# Side-Chain Substitutions at the Interface of a Nanobody and an SPFH Domain

An exposed tryptophan, held out on a helix beside an arginine, is the most distinctive feature of the surface studied here. It offers a binder a broad aromatic face, with a positive charge close by. The target is an SPFH domain-containing protein from a *Reichenbachiella* species, and the sequence used may be only one domain of it. The binder is a nanobody, a single antibody domain that makes contact mainly through its loops, CDR1 to CDR3.

Target sequence: MQRITIQEGTIGLVFRNGEFSRTISEGTYWIFPFETVVQFEKDNRVGAHPVSDAWVQKRIQAVHQSLLSK

Starting nanobody sequence: QVQLQESGGGLVQAGGSLRLSCAASGHTSNIDEVGWFRQAPGKEREFVGAIEWRGGGTSYADSVKDRFTISRDNAKNTVYLEMNNLKPEDTAVYYCAAIVVTRIGPGYATFRLYWGQGTQVTVSS

The predicted pose of the binder on its target:
Amino acid sequence: MQRITIQEGTIGLVFRNGEFSRTISEGTYWIFPFETVVQFEKDNRVGAHPVSDAWVQKRIQAVHQSLLSK
Amino acid sequence: QVQLQESGGGLVQAGGSLRLSCAASGHTSNIDEVGWFRQAPGKEREFVGAIEWRGGGTSYADSVKDRFTISRDNAKNTVYLEMNNLKPEDTAVYYCAAIVVTRIGPGYATFRLYWGQGTQVTVSS
Repeated sequence: MQRITIQEGTIGLVFRNGEFSRTISEGTYWIFPFETVVQFEKDNRVGAHPVSDAWVQKRIQAVHQSLLSK
Repeated sequence: QVQLQESGGGLVQAGGSLRLSCAASGHTSNIDEVGWFRQAPGKEREFVGAIEWRGGGTSYADSVKDRFTISRDNAKNTVYLEMNNLKPEDTAVYYCAAIVVTRIGPGYATFRLYWGQGTQVTVSS
């Protein structure tokens, strides 16, 4: 397991086996080896962002897939 | 950190053309993609188009497809928005934004979104 820290003012998106699982707020978390985390600032978070969520979501998914290929 | 500066806005007649620039500075090697957005008075900010920093792939909103072209100059860290056949409905403040991705560890990356200050485009009829 890997311990990660989500900074104040940011949120984490947790993916399990290639699929979005959950959001996590600031704090310290234990992440399983099959999980990946993408962290971003709250004013840029998915679903509440005033810009196209599709654009941000597409890039988040592409980066997540890149992390899996390693 | 990434800083973005838009330029090239102004007043143009309907049917005219204008090229906007978005100059990126700072830690630009981690830029994943640059997007263009616009916001007309009293409306929500809307997506115009985007370009992948490394691969050059582009995408566009339907309202500007075939009229706007996004390109980039890696040597100058600058992204361009070429706007042709402009209409009064294109009047807005145009913003560029950069998605910056930093890999921190195995399976762990951060996304940061940086915005420029905006540049006014006014299309008169």

Residues are numbered sequentially along each chain, so antibody numbering schemes do not apply. The tryptophan is target Trp55 and the arginine is target Arg59. Beside their helix run the target strands containing Ile4 and Val37 to Glu41. In the starting model, binder CDR3 lay along the second of these strands, while CDR1 faced the helix.

Structures and outcomes alike were computed, not measured: each verdict on binding reflects how a structure prediction model rated that variant's interface. Whether any of these proteins really binds is unknown. Each mutant was compared with the working design, meaning the best-rated sequence up to that point.

## 1. G107D + F111Y

It is G107D + F111Y, both in CDR3, whose predicted consequences for binding are reported first: binding worsened. In the working design, binder Gly107 paired backbone to backbone with target Val37. Binder Phe111 lay against target Val38, Phe40, Arg59 and Ile60, and its backbone bonded to that of Gln39. The model could not place the mutant dependably, so its new contacts are unknown. Tyrosine's added hydroxyl may have suited the largely apolar surroundings of position 111 poorly, but the two substitutions were not separated. The working design stayed as it was.

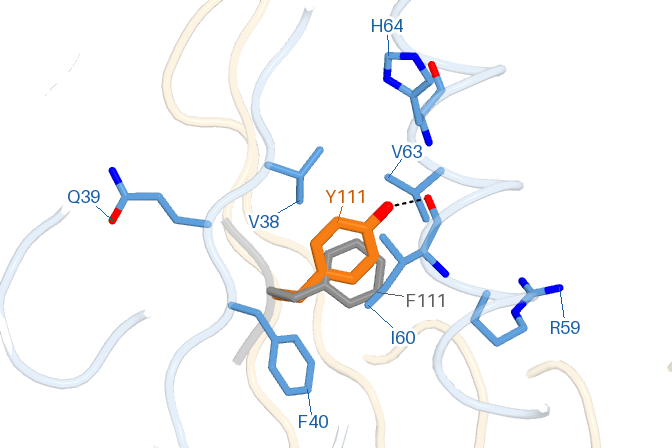
Close-up of F111Y, with the old side chain in gray, the new one in orange and target residues, including Val38, Phe40 and Ile60, in blue. Here and below, any dashes link polar atoms that lie close in one sampled model; the text goes by what most predictions agree on, which may be fewer bonds.

## 2. D32A + Y108K

The predicted affinity class for D32A + Y108K was compromised. Binder Asp32, in CDR1, had formed a salt bridge with target Arg59. Binder Tyr108, in CDR3, had rested on target Ile4 and Val37, with side-chain hydrogen bonds to the backbone of Thr5 and to Gln39. No reliable arrangement emerged for the mutant. A plausible reason is that lysine put a charge where an aromatic ring had met apolar residues, although the loss of Asp32 may have contributed. Neither substitution was kept.

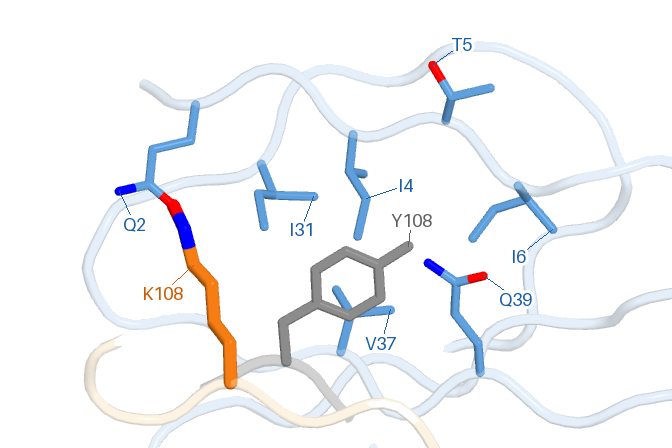
Close-up of Y108K, with target residues Ile4, Thr5, Val37 and Gln39 among those drawn.

## 3. V34W + F111H

Against the target, the V34W + F111H mutant was predicted to perform worse than the working design. Binder Val34, in CDR1, had made only marginal contact with target Trp55, whereas binder Phe111 had the apolar contacts described in the first trial. The mutant's pose was again too uncertain to interpret. Histidine is more polar than phenylalanine and may have fitted those neighbors less well, but the much larger tryptophan at position 34 could equally have caused the trouble. The working design was retained.

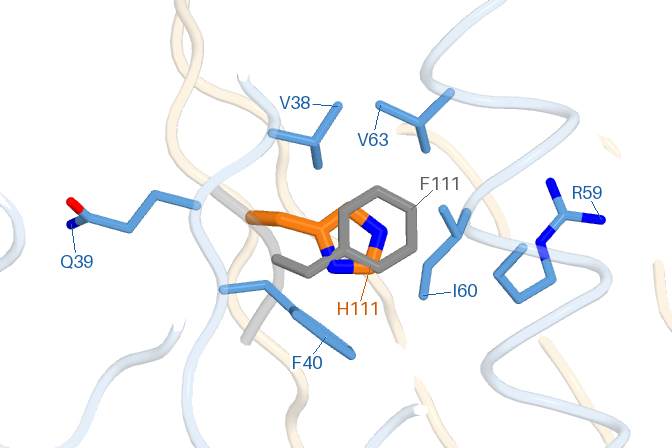
Close-up of F111H, with target residues Val38, Phe40, Arg59 and Ile60 among those drawn.

## 4. F111V

In simulations of the complex, the F111V mutant was predicted to bind more favorably than the working design. Binder Val111 kept contact with target Val38, Phe40 and Ile60, exchanged Arg59 for Val63, and paired through its backbone with both Gln39 and Glu41. Nearby, binder Ile99 gained contact with target Val56. The likely reason is that a compact, wholly apolar side chain suited this greasy patch. F111V was carried forward.

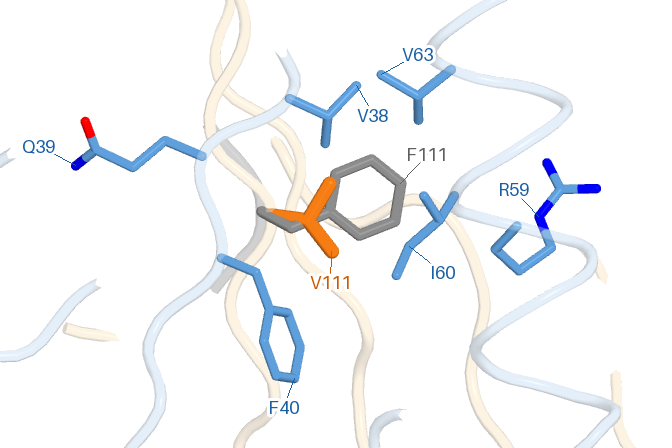
Close-up of F111V, with target residues Val38, Phe40, Ile60 and Val63 among those drawn.

## 5. D32S

D32S was predicted to leave the binder's hold on the target as it was. The salt bridge between binder Asp32 and target Arg59 gave way to a hydrogen bond from Ser32 to the same arginine. Serine is uncharged but still polar, which may be why the exchange cost nothing noticeable. With no predicted gain, aspartate stayed in the working design.

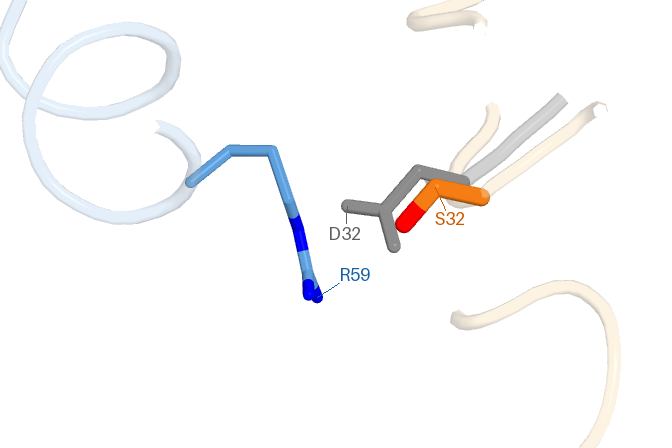
Close-up of D32S, with target residue Arg59 drawn.

## 6. V111L

It is V111L whose predicted consequences are reported here: binding held. Binder Leu111 touched target Phe40, Arg59 and Ile60 but gave up Val38 and Val63. It kept the backbone pairing with Gln39 and lost the one with Glu41. Elsewhere, binder Trp115 gained contact with target Arg45. Leucine, like valine, is aliphatic, which probably explains why it was tolerated. Val111 remained in the working design.

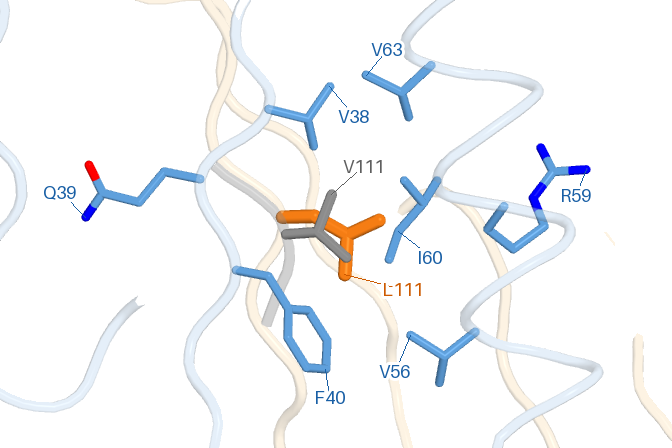
Close-up of V111L, with target residues Val38, Phe40, Ile60 and Val63 among those drawn.

## 7. E33L + A109L

The predicted affinity class for E33L + A109L was severely compromised. Binder Glu33, in CDR1, had lain against target Trp55 and Arg59, with a hydrogen bond to the first and a salt bridge to the second. Binder Ala109, in CDR3, had paired by backbone with target Val37 and Gln39 while its small side chain met Leu67. The mutant had no trustworthy pose. Losing the negative charge opposite Arg59 is one likely cause, and added bulk at position 109 is another; the pair cannot tell them apart. Both substitutions were dropped.

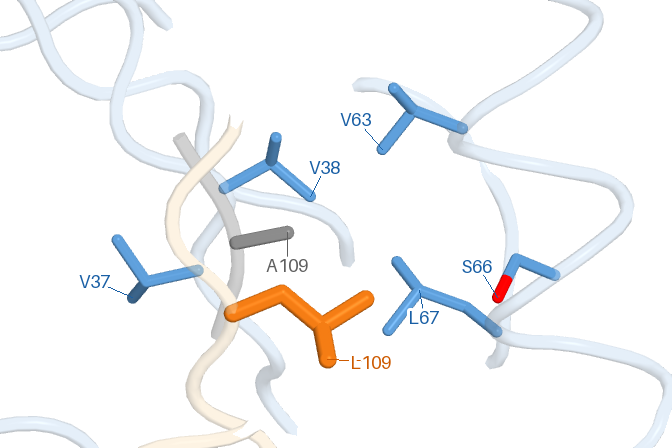
Close-up of A109L, with target residues Val37, Val63 and Leu67 among those drawn.

## 8. V101T + T110S

Against the target, the V101T + T110S mutant was predicted to perform better than the working design. Both positions are in CDR3. Binder Thr101 still touched target Val63, as Val101 had, while Ser110 had less contact with target Gln39 than Thr110 had. Binder Asp32 also lost its salt bridge with Arg59, though it remained against that residue. These contacts do not explain the improvement, and neither substitution can claim it alone. Both were carried forward.

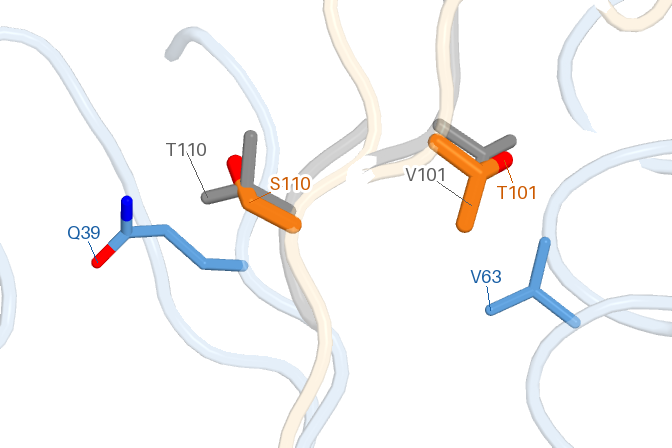
Close-up of V101T and T110S, with target residues Gln39 and Val63 drawn.

## 9. Y108F

In simulations of the complex, the Y108F mutant was predicted to bind more favorably than the working design. Binder Tyr108 had touched target Ile4, Ile6 and Val37 and made hydrogen bonds to the backbone of Thr5 and to Gln39. Phe108 kept all three apolar contacts and lost both hydrogen bonds, while binder Ser110 gained one to Gln39. The aromatic ring probably mattered more than the hydroxyl among such apolar neighbors. Y108F joined the working design.

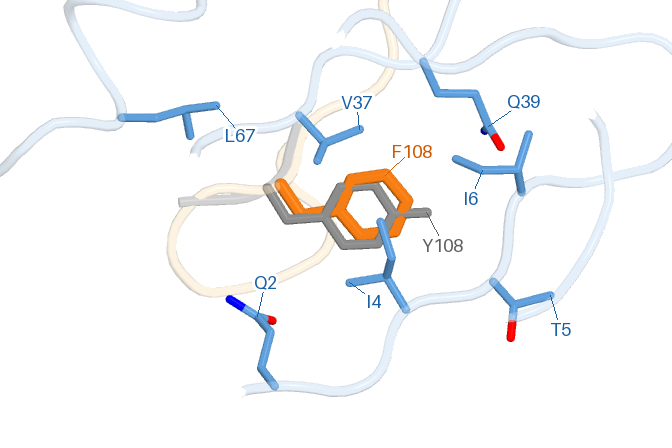
Close-up of Y108F, with target residues Ile4, Thr5, Ile6, Val37 and Gln39 among those drawn.

## 10. D32G + Y114D

D32G + Y114D was predicted to leave the binder's hold on the target looser. Binder Asp32 had rested against target Arg59, and Gly32 scarcely reached it. Binder Tyr114, in CDR3, had no steady contact with the target, nor did Asp114. Binder Val111 gained a backbone pairing with Glu41, but Ser110 lost its hydrogen bond to Gln39. Glycine's lack of a side chain may account for part of the decline; the share due to Y114D is unknown. The working design was unchanged.

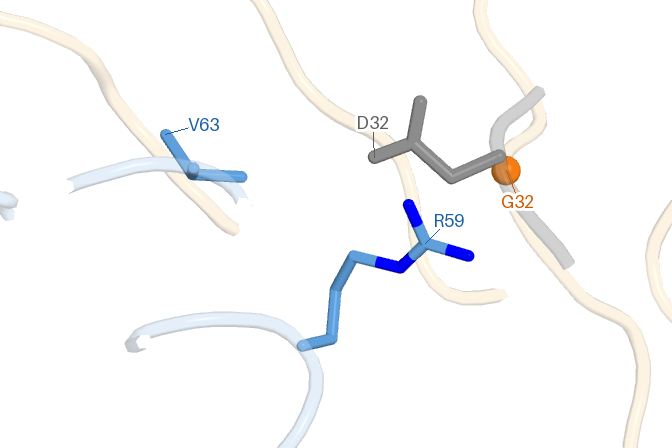
Close-up of D32G, with target residues Arg59 and Val63 drawn.

## 11. E33D + G105S

It is E33D + G105S whose predicted consequences are reported here: binding improved. Binder Asp33 kept the salt bridge with target Arg59 and the contact with Trp55, though it lost the hydrogen bond to that tryptophan. In CDR3, Gly105 had made no steady contact, whereas Ser105 formed a hydrogen bond with target Gln2. Keeping an acid opposite Arg59 while adding a polar contact may have helped, but the two effects were not isolated. Both substitutions were carried forward.

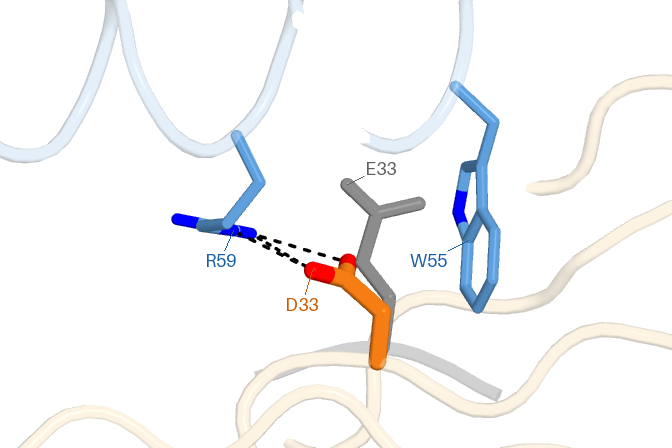
Close-up of E33D, with target residues Trp55 and Arg59 drawn.

## 12. A97Y

The predicted affinity class for A97Y was compromised. Binder Ala97, at the start of CDR3, had sat against target Trp55; Tyr97 hardly met it. Binder Glu52 and Ser59 gained contact with Trp55, but Phe37 and Ile99 lost theirs, and Leu113 lost Val56. The much larger side chain probably disturbed a closely fitted region. Alanine was retained.

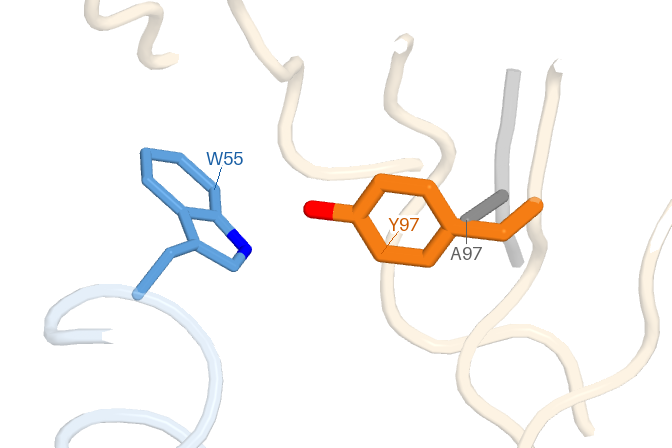
Close-up of A97Y, with target residue Trp55 drawn.

## 13. S105L

Against the target, the S105L mutant was predicted to perform on par with the working design. Binder Ser105 had a hydrogen bond to target Gln2, and Leu105 replaced it with side-chain contact against the same residue. The apolar contact may have compensated for the lost polar one. Serine stayed in place.

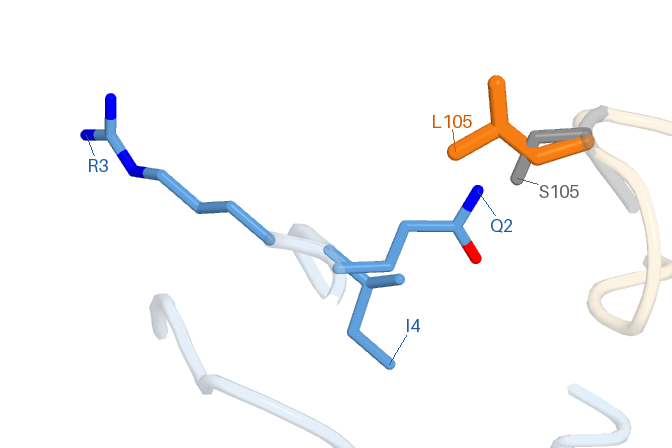
Close-up of S105L, with target residues Gln2, Arg3 and Ile4 drawn.

## 14. G107D + F108M

In simulations of the complex, the G107D + F108M mutant was predicted to bind less favorably than the working design. Binder Asp107 preserved the backbone pairing with target Val37. Met108 still touched Ile4, Val37 and Gln39 but lost Ile6. Binder Ser105 and Pro106 both lost their hydrogen bonds to Gln2, and Ser110 lost its own to Gln39; new contacts from Thr101 to Arg59 and Val111 to Ile60 did not make up for this. Loss of the aromatic ring is a possible reason, though G107D may share the blame. Neither substitution was kept.

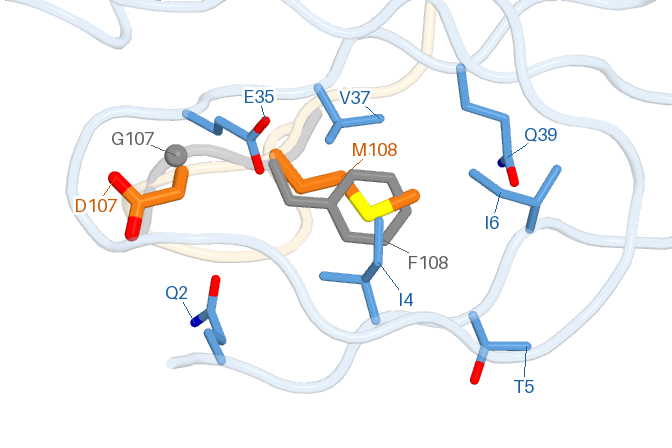
Close-up of G107D and F108M, with target residues Gln2, Ile4, Ile6, Val37 and Gln39 among those drawn.

## 15. A109E

A109E was predicted to leave the binder's hold on the target much looser. Binder Glu109 retained both backbone pairings, with target Val37 and Gln39, and its side chain lay against Val63 and Leu67. Binder Val111, however, lost contact with Phe40. The probable reason is that a charged side chain was placed among apolar residues. Ala109 remained.

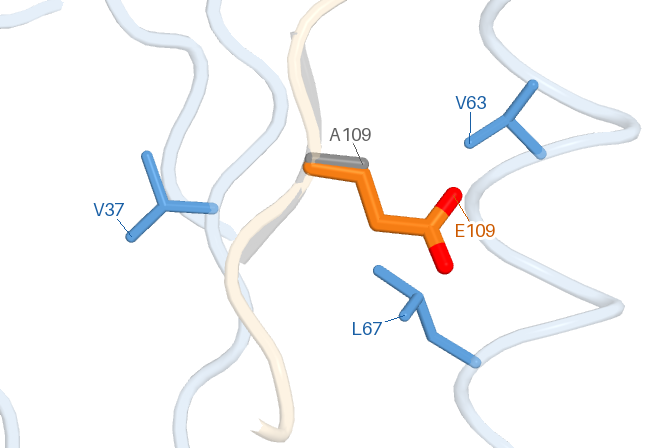
Close-up of A109E, with target residues Val37, Val63 and Leu67 drawn.

## 16. D33F + G107L

It is D33F + G107L whose predicted consequences are reported here: binding worsened greatly. Binder Phe33 touched target Trp55 and Arg59 but could not form Asp33's salt bridge. Leu107 kept the backbone pairing with Val37 and added contacts with Gln2 and Ile31. Meanwhile, binder Asp32 lost contact with Arg59, and Pro106 lost its backbone hydrogen bond to Gln2. The missing charge at position 33 is a likely contributor, but Leu107 cannot be excluded. The working design stood.

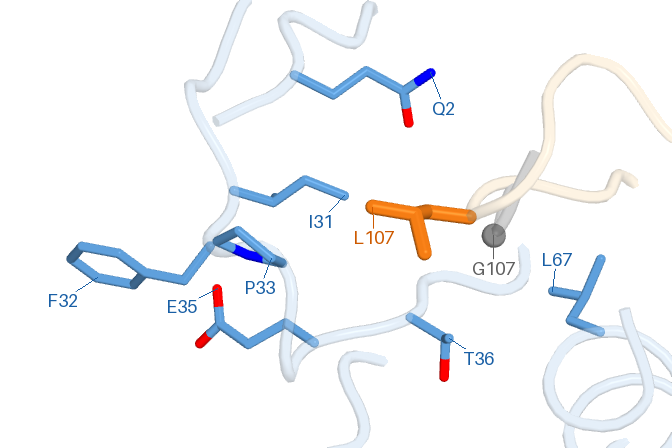
Close-up of G107L, with target residues Gln2, Ile31 and Leu67 among those drawn.

## 17. F108L + S110N

The predicted affinity class for F108L + S110N was compromised. Binder Leu108 touched target Ile4 and Val37 but lost Ile6 and Gln39. Asn110 kept the hydrogen bond to Gln39 and added another to Glu41. Those extra polar contacts did not rescue the mutant. Leucine's lack of an aromatic ring may be the reason, though the effect of S110N was not separated. Phe108 and Ser110 were retained.

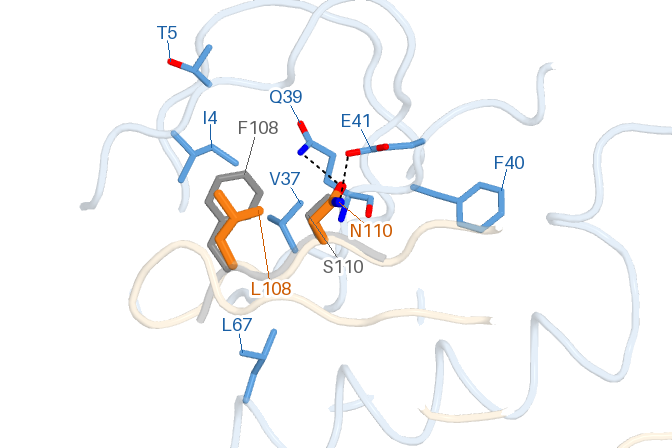
Close-up of F108L and S110N, with target residues Ile4, Val37, Gln39 and Glu41 among those drawn.

## 18. I99N

Against the target, the I99N mutant was predicted to perform worse than the working design. Binder Ile99, in CDR3, had met target Trp55, Val56 and Arg59; Asn99 lost Val56. Binder Phe37 gained contact with Asp53. A polar side chain was probably a poor substitute for an apolar one here. Isoleucine was kept.

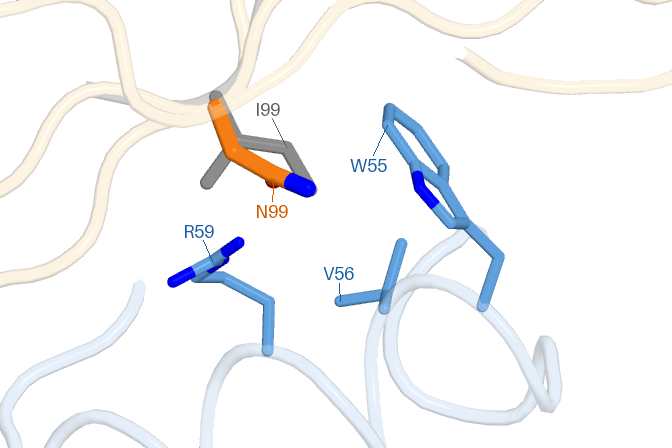
Close-up of I99N, with target residues Trp55, Val56 and Arg59 drawn.

## 19. R103Y

In simulations of the complex, the R103Y mutant was predicted to bind as favorably as the working design. Binder Arg103, in CDR3, had only light contact with target Ser66, Leu67 and Lys70. Tyr103 settled more fully against Val63, Ser66 and Leu67. Losing a positive charge near Lys70 might have been expected to help, yet the added contact brought no predicted gain. Arginine stayed.

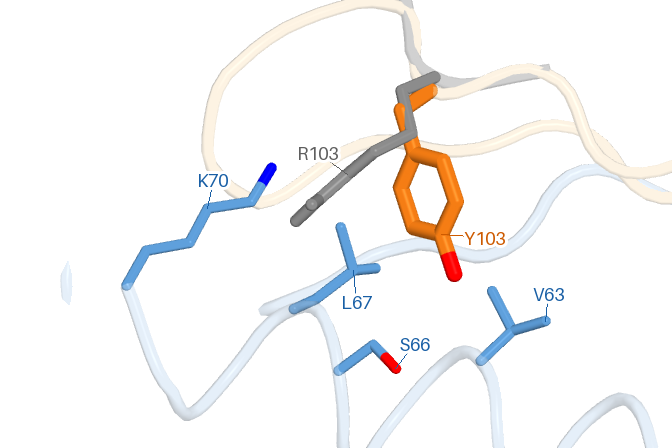
Close-up of R103Y, with target residues Val63, Ser66, Leu67 and Lys70 drawn.

## The best design

The best-rated sequence was the one reached with E33D + G105S. Relative to the start it carries E33D, V101T, G105S, Y108F, T110S and F111V, and its predicted binding is far better.

Final nanobody sequence: QVQLQESGGGLVQAGGSLRLSCAASGHTSNIDDVGWFRQAPGKEREFVGAIEWRGGGTSYADSVKDRFTISRDNAKNTVYLEMNNLKPEDTAVYYCAAIVTTRISPGFASVRLYWGQGTQVTVSS

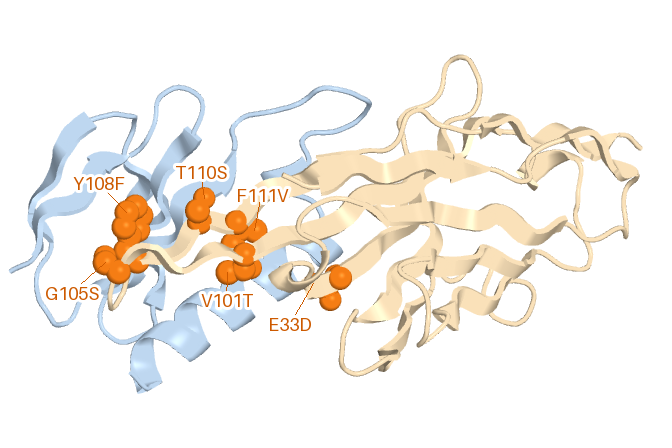
The whole final complex, with the target in pale blue, the binder in pale orange and the side chains that differ from the start shown as orange spheres.

## What this target wants from a binder

The predictions favor a binder that meets target Trp55 and Arg59 with a closely fitted apolar surface and an acid. Position 33 should carry that acid: aspartate and glutamate both formed the salt bridge with Arg59, and the two mutants without an acid there fell far behind, though each carried a second substitution. Position 32 is more forgiving, since serine matched aspartate. Ala97 should stay small, and Ile99 should stay apolar.

Along the target strand from Val37 to Glu41, the predictions favor backbone pairing by CDR3 with modest side chains around it. Position 109 calls for alanine, because glutamate alone was very costly even with the pairing intact. Position 111 favors a compact aliphatic residue, valine or leucine. Position 108 favors phenylalanine, whose ring meets Ile4, Ile6 and Val37; lysine, methionine and leucine all appeared in weaker mutants, but never alone. Gly107 is best left in place, with the same reservation. Serine at position 110 can bond to Gln39, although its own contribution was never isolated.

Positions 103 and 105 tolerated quite different side chains, so they offer room for change but little evident leverage. The main things to avoid are charge or bulk at position 109, bulk at position 97, and polarity at position 99. Contact alone is a poor guide: several mutants gained new contacts and were still predicted to bind no better, or worse.